Interviewer: The target is a DUF4440 domain-containing protein from Actinomycetes: MTGKDAMDLVDAERHLHAAQRCGDLDALDALLHPRVVGAGPDGALFTKADDLDTYRSGSLRILRLEEEAVTVRDEGKTGVTDLIATVEAIHDGTETVARLRYTRLWVHQDSRWRVIAATYAPR

The starting nanobody, numbered sequentially along its chain, is: QVQLQESGGGLVQAGGSLRLSCAASGRTFEILVMGWFRQAPGKEREFVAAVIVSTGSTYNADSVKGRFTISRDNAKNTVSLQMNSLKPEDTAVYYCAAIALSKNTDEAKVYWGQGTQVTVSS

In silico complex, binder last:
């Protein structure tokens, strides 16, 4: 496999956000490790299937996502992205605007970056 | 295979403090995240706190923010949870967890400890 060996982690983060804004299930599936574990601010855990289901069902629809600060640490086989974003979304029919901190642990496998752990919380 | 061993649980009065510790052992793995979860009787297991090994960044559930502090000993694959200002609702079995990448199979897995009981009396 030779395609995207040079693709950096910043590009992977940007692709993830675009997929979230568009509800692009195929792109989300490609960017999430099958065993990804996520945690929300209240401690509730979510899996890859849980995350994909929020977009598939329409219970979460991202209207706007504006990055304020992005820190990227690429260590070759692993990486961390840490960012502040203002997110406007419809969640279960309710429109919200929130300033959130996202932190994602990524692994580089099979010439691509995939999220293996994630959390988000109000800032 | 990763093995996790918790210690430090017990009985404490409300307002008191406890420190939990968890040691990870095993070979042929790289630990990516270590953390603590808890399960009270009749409730689902919930996230408490975690640390990302590569960055040292920590995260706490809202219910324990400001009261619990997770820390990691870089050299020993050991994580600790300092629990201050304990409340009766913190009563639960506390589980250590780790996300680790197998160097042999390239698979990430979640590993759990056996749990340690924390009981906070009023």
């Amino acid at each position: 496999m030779t395609g995207k060996d040079a693709m950096d982690l910043v590009d992977a983060e940007r692709h993830l956000h675009a997929a979230q804004r568009c509800g692009d299930l195929d792109a989300l599936d490609a960017l999430l490790h099958p065993r990804v574990v996520g945690a929300g601010p209240d401690g509730a855990l979510f899996t890859k299937a849980d995350d994909l289901d929020t977009y598939r069902s329409g219970s979460l629809r991202i209207l706007r996502l504006e990055e304020e600060a992005v820190t990227v640490r690429d260590e070759g086989k692993t990486g961390v992205t840490d960012l502040i974003a203002t997110v406007e979304a419809i969640h279960d029919g309710t429109e919200t605007v929130a300033r959130l901190r996202y932190t994602r642990l990524w692994v580089h496998q099979d010439s691509r970056w995939r999220v293996i752990a994630a959390t988000y919380a109000p800032r | 295979q990763v093995q996790l061993q918790e210690s430090g649980g017990g009985l404490v009065q409300a307002g008191g403090s406890l420190r939990l510790s968890c040691a990870a052992s095993g070979r042929t793995f790289e630990i990516l995240v270590m953390g603590w979860f808890r399960q009270a009787p009749g409730k689902e297991r919930e996230f408490v706190a975690a640390v990302i090994v590569s960055t040292g960044s920590t995260y706490n559930a809202d219910s324990v923010k400001g009261r619990f502090t997770i820390s990691r000993d870089n050299a020993k694959n050991t994580v600790s949870l300092q629990m201050n200002s304990l409340k009766p609702e913190d009563t639960a079995v506390y589980y250590c967890a780790a996300i680790a990448l197998s160097k042999n199979t390239d698979e990430a897995k979640v590993y759990w400890g056996q749990g340690t009981q924390v009981t906070v009396s009023s």

Designer: All structures and binding outcomes here are computational predictions, and none has been measured.

Interviewer: What happens in the first trial, D106→L in the binder's CDR3?

Designer: Predicted affinity falls. D106 has a backbone hydrogen bond to target Q109, and the leucine variant has no reliable binding pose. Leucine could make the same backbone bond, so that contact alone doesn't explain the loss. The starting sequence remains the working design.

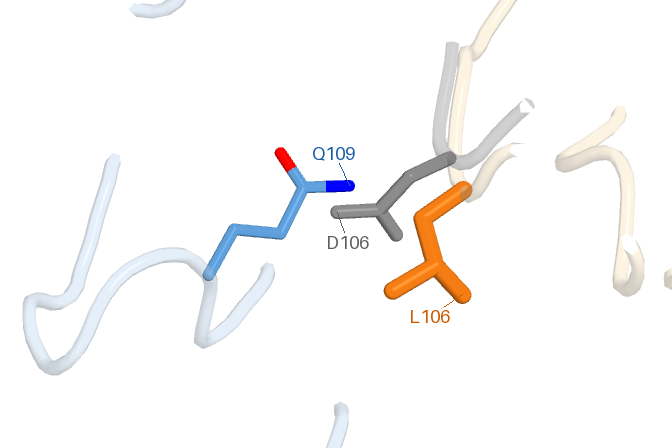
D106→L overlaid on the earlier pose near target Q109, with the old side chain gray, the new one orange and target residues blue. Only one of the repeated predictions is pictured each time, with dashes for its possible hydrogen bonds; the text counts only contacts that most of the models share.

Interviewer: And I52→V, in CDR2?

Designer: It ranks worse in silico. I52 only grazes target V80, T103 and L105, and with valine the placement of the binder becomes uncertain. Removing a carbon may put this mostly nonpolar patch out of reach.

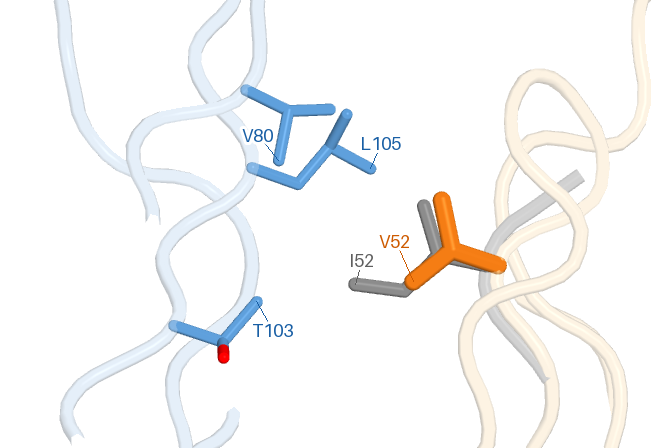
I52→V overlaid on the earlier pose, with target V80, T103 and L105.

Interviewer: What does A108→Q do in CDR3?

Designer: The predicted effect is negative. Alanine rests against target I116, whereas the glutamine variant has no dependable pose. A longer, polar side chain may be hard to accommodate against that hydrophobic residue.

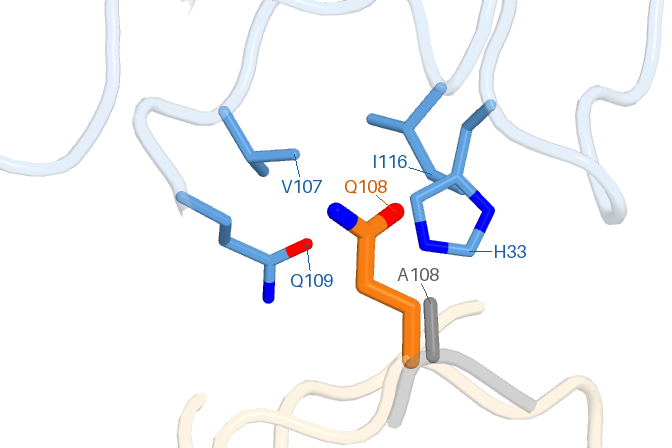
A108→Q overlaid on the earlier pose, with target H33, V107, Q109 and I116.

Interviewer: How about S54→T/A108→W, spanning CDR2 and CDR3?

Designer: The pair underperforms in silico. S54 lightly brushes target E75 and V80, and A108 lies against I116; the variant yields no trustworthy arrangement to compare. Tryptophan's bulk could be the trouble, but the two substitutions can't be separated here.

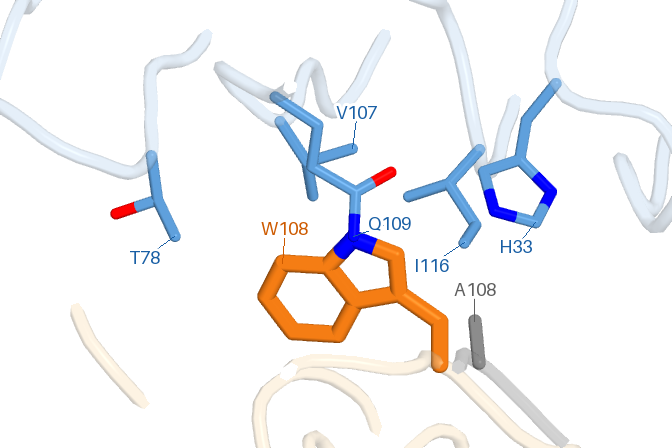
A108→W, with target H33, T78, V107, Q109 and I116.

Interviewer: What comes of I52→R?

Designer: Predicted affinity drops. Isoleucine's light contact with target V80, T103 and L105 gives way to an uncertain pose. Arginine is long and charged, probably a poor match for that surface. With valine also losing, both size and nonpolar character seem to matter.

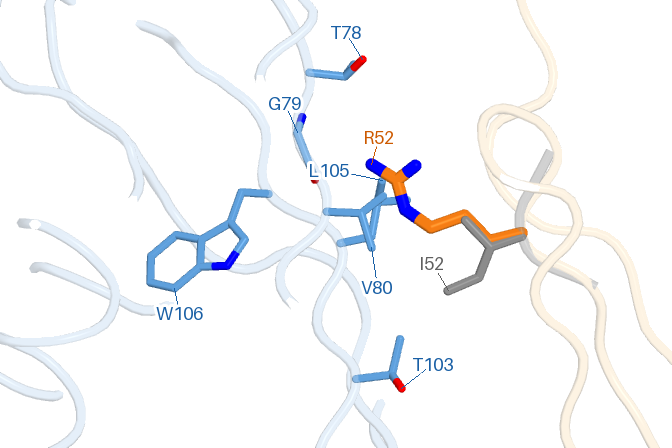
I52→R overlaid on the earlier pose, with target residues including V80, T103 and L105.

Interviewer: And V33→T, in CDR1?

Designer: This ranks worse in the predictions. V33 just reaches target L105 and A117, and the threonine variant lacks a settled pose. Threonine has nearly valine's shape but swaps a methyl for a hydroxyl, which those nonpolar side chains cannot hydrogen-bond with.

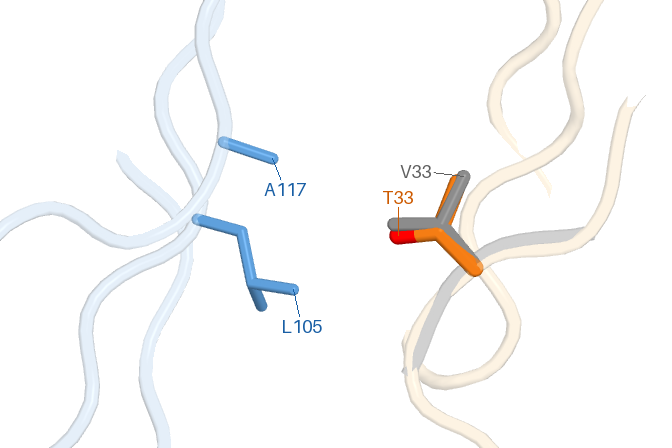
V33→T overlaid on the earlier pose, with target L105 and A117.

Interviewer: What about I52→V/V110→A?

Designer: The predicted effect is negative. Both substitutions shorten side chains that make only slight contact, I52 with target V80, T103 and L105, and V110, in CDR3, with target R35 and V37. No reliable pose emerges. Since I52→V loses alone, we learn only that V110→A doesn't rescue it.

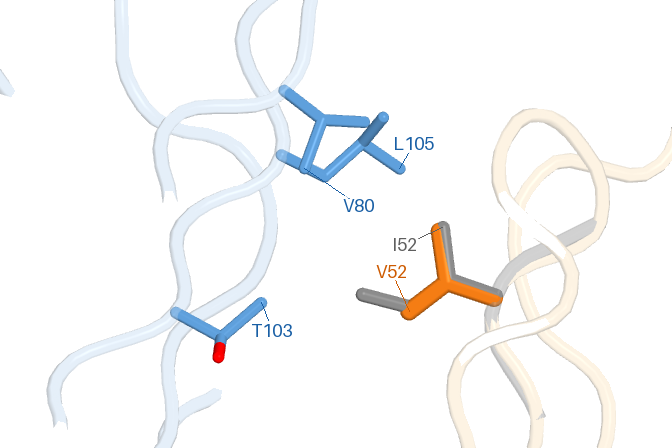
I52→V overlaid on the earlier pose, with target V80, T103 and L105.

Interviewer: How does I99→Y fare in CDR3?

Designer: It underperforms in silico, so the working design is still the starting sequence. I99 skims target I116 and A117, while tyrosine leaves the binding arrangement in doubt. A broad, rigid ring may not fit where isoleucine does.

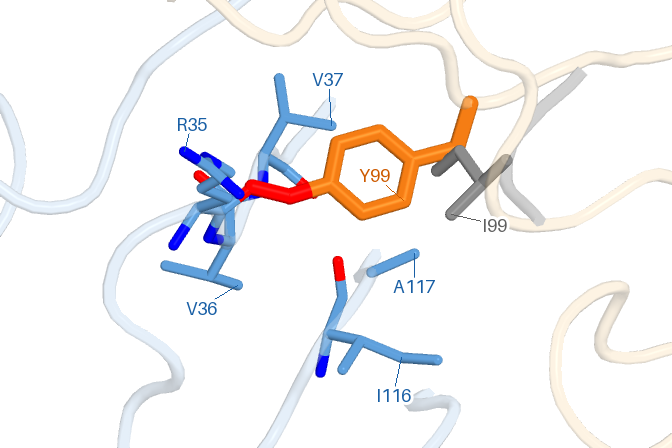
I99→Y, with target R35, V36, V37, I116 and A117.

Interviewer: What happens with S54→I/K109→D, in CDR2 and CDR3?

Designer: Predicted affinity rises sharply, and this becomes the working design. Where serine only brushes target E75 and V80, I54 packs against V80 and has a backbone hydrogen bond to target R73. Binder K109 sits close to target R35, positive beside positive, whereas D109 forms a salt bridge with it.

Elsewhere, binder F37 gains contact with target V37, and binder I99 with target L105. Binder A108 gives up target I116 but gains a backbone hydrogen bond to target H33. Added hydrophobic packing and complementary charge are both plausible causes, though neither substitution is tested alone.

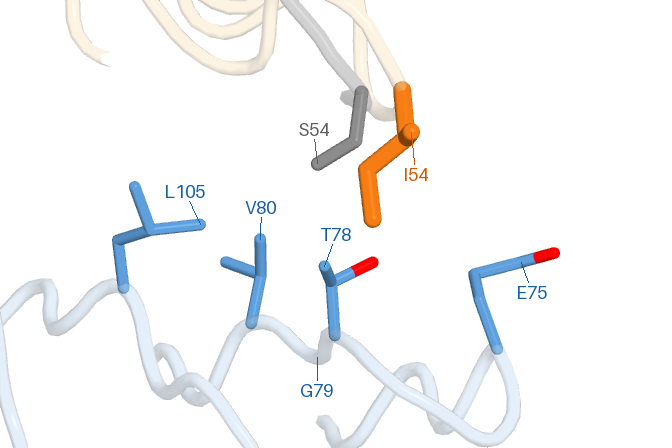
S54→I, with target E75, T78, G79, V80 and L105.

Interviewer: On that background, what does A108→P do?

Designer: It ranks worse in silico and is set aside. Alanine touches target V107 and has the backbone bond to H33. Proline touches H33, V107 and I116, but that bond is gone. Binder E107 gains a hydrogen bond to target Q109, while binder I99 loses target L105 and I116, and binder F37 loses target V37. Proline restricts the backbone and has no amide hydrogen, so it may shift the loop at its neighbors' expense.

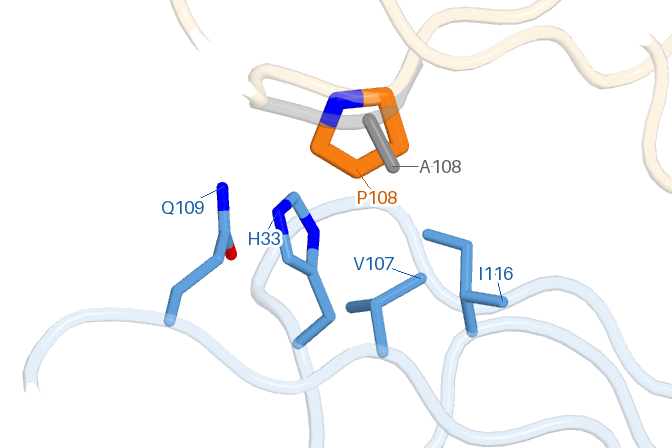
A108→P, with target H33, V107, Q109 and I116.

Interviewer: And I99→F?

Designer: Predicted affinity falls steeply. In the working design, I99 nestles against target L105 and I116; with phenylalanine there is no credible pose. Tyrosine loses here too, which points to the aromatic ring's shape more than to tyrosine's hydroxyl.

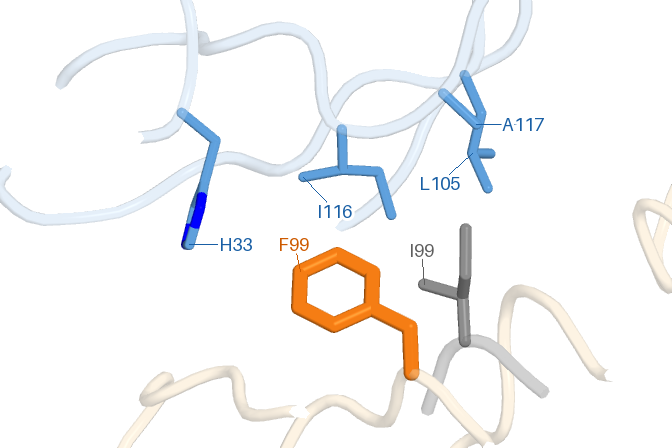
I99→F, with target H33, L105, I116 and A117.

Interviewer: What is the result of D106→W?

Designer: The predicted effect is strongly negative. Aspartate now forms a salt bridge with target K77. Tryptophan still touches K77 and keeps the backbone hydrogen bond to target Q109, but cannot pair with the lysine's charge. That probably contributes, and since leucine also loses here, the position seems to prefer a small acidic residue to a hydrophobic one.

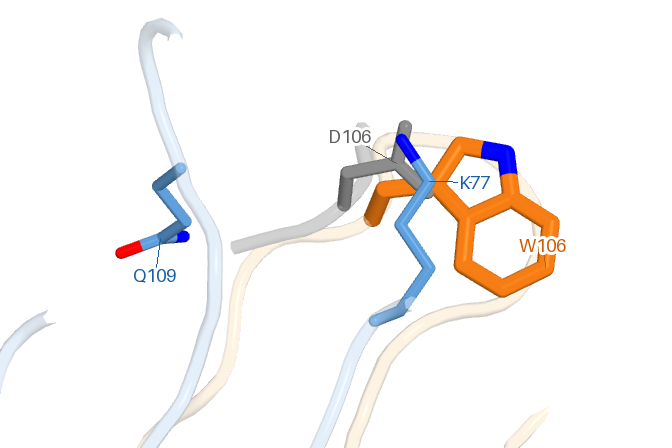
D106→W, with target K77 and Q109.

Interviewer: How does V33→L compare?

Designer: It outperforms the working design in silico and takes its place. Valine and leucine both lie against target L105. Binder V110 gains contact with target I116, while binder Y59 loses its hydrogen bond to target T103. Leucine's longer reach may seat the binder better, though the contacts don't settle that.

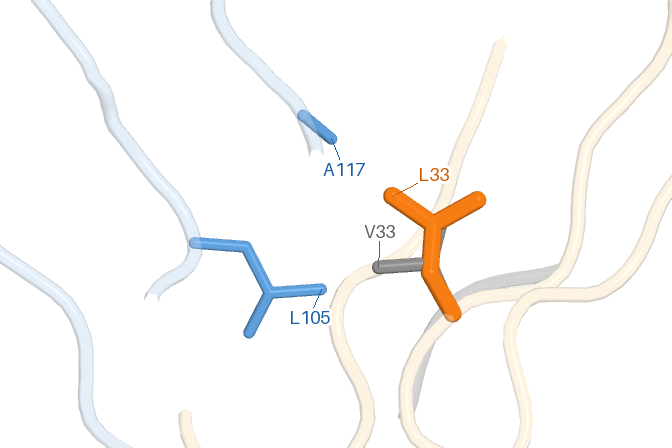
V33→L, with target L105 and A117.

Interviewer: What about L101→T/A108→E, both in CDR3?

Designer: The pair ranks far worse in the predictions and is dropped. L101 leans on target K77, whereas threonine makes no consistent contact. E108 keeps target V107, adds I116 and hydrogen-bonds to Q109, but loses alanine's backbone bond to H33.

Binder Y59 regains its bond to target T103, yet binder L33, R45 and V110 lose their packing against target L105, L45 and V37, respectively. The new polar bonds apparently don't repay those losses, and neither substitution can be singled out.

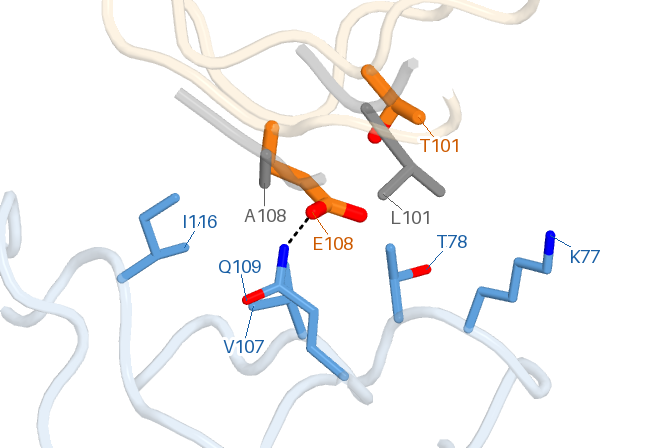
L101→T/A108→E, with target K77, T78, V107, Q109 and I116.

Interviewer: And L33→I?

Designer: Predicted affinity falls a long way, so leucine stays. Both isomers touch target L105, and the contacts don't explain the gap. Isoleucine branches right next to the backbone, as valine and threonine do, so this position may prefer leucine's more distant branching.

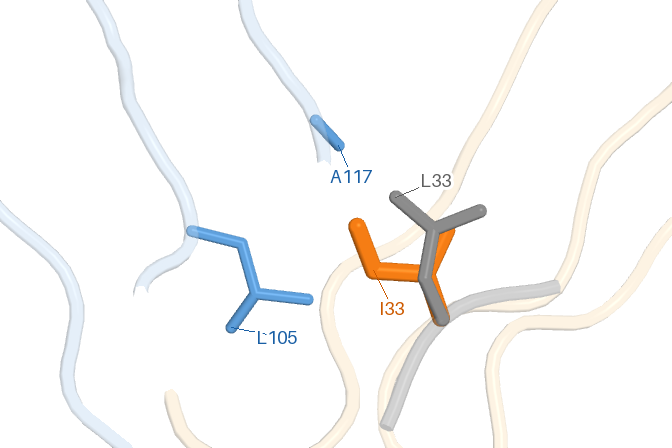
L33→I, with target L105 and A117.

Interviewer: Which design comes out best overall?

Designer: The one carrying V33→L/S54→I/K109→D. It ranks far better than the start in silico, and its interface is predicted with confidence.

Its sequence is: QVQLQESGGGLVQAGGSLRLSCAASGRTFEILLMGWFRQAPGKEREFVAAVIVITGSTYNADSVKGRFTISRDNAKNTVSLQMNSLKPEDTAVYYCAAIALSKNTDEADVYWGQGTQVTVSS

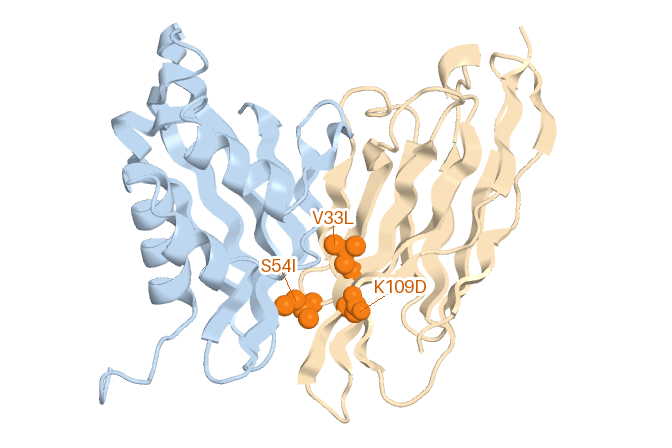
The final complex, with the target pale blue, the binder pale orange and side chains that differ from the start as orange spheres.

Interviewer: What does this target want from a binder?

Designer: The predictions favor well-fitted aliphatic side chains against its strands. Binder L32, L33 and I99 gather on target L105, I99 and V110 meet target I116, and I52, I54 and T55 cover target V80. Binder F37, R45, F47 and Y59 extend the packing across target V37, L45, A39 and T103, though no trial varies them.

They also favor acidic residues facing the target's positive charges, with binder D106 at K77 and D109 at R35, although the evidence for D109 is shared with I54. Backbone hydrogen bonds help anchor the modelled complex, including those from binder F47, I54, D62 and A108 to target G43, R73, P41 and H33, respectively.

On the binder, the predictions argue against aromatic rings at 99, hydrophobic replacements at 106, valine or arginine at 52, and threonine or isoleucine at 33. At 108 they favor keeping alanine, since every variant with a larger residue there ranks worse, whether the change comes alone or in a pair.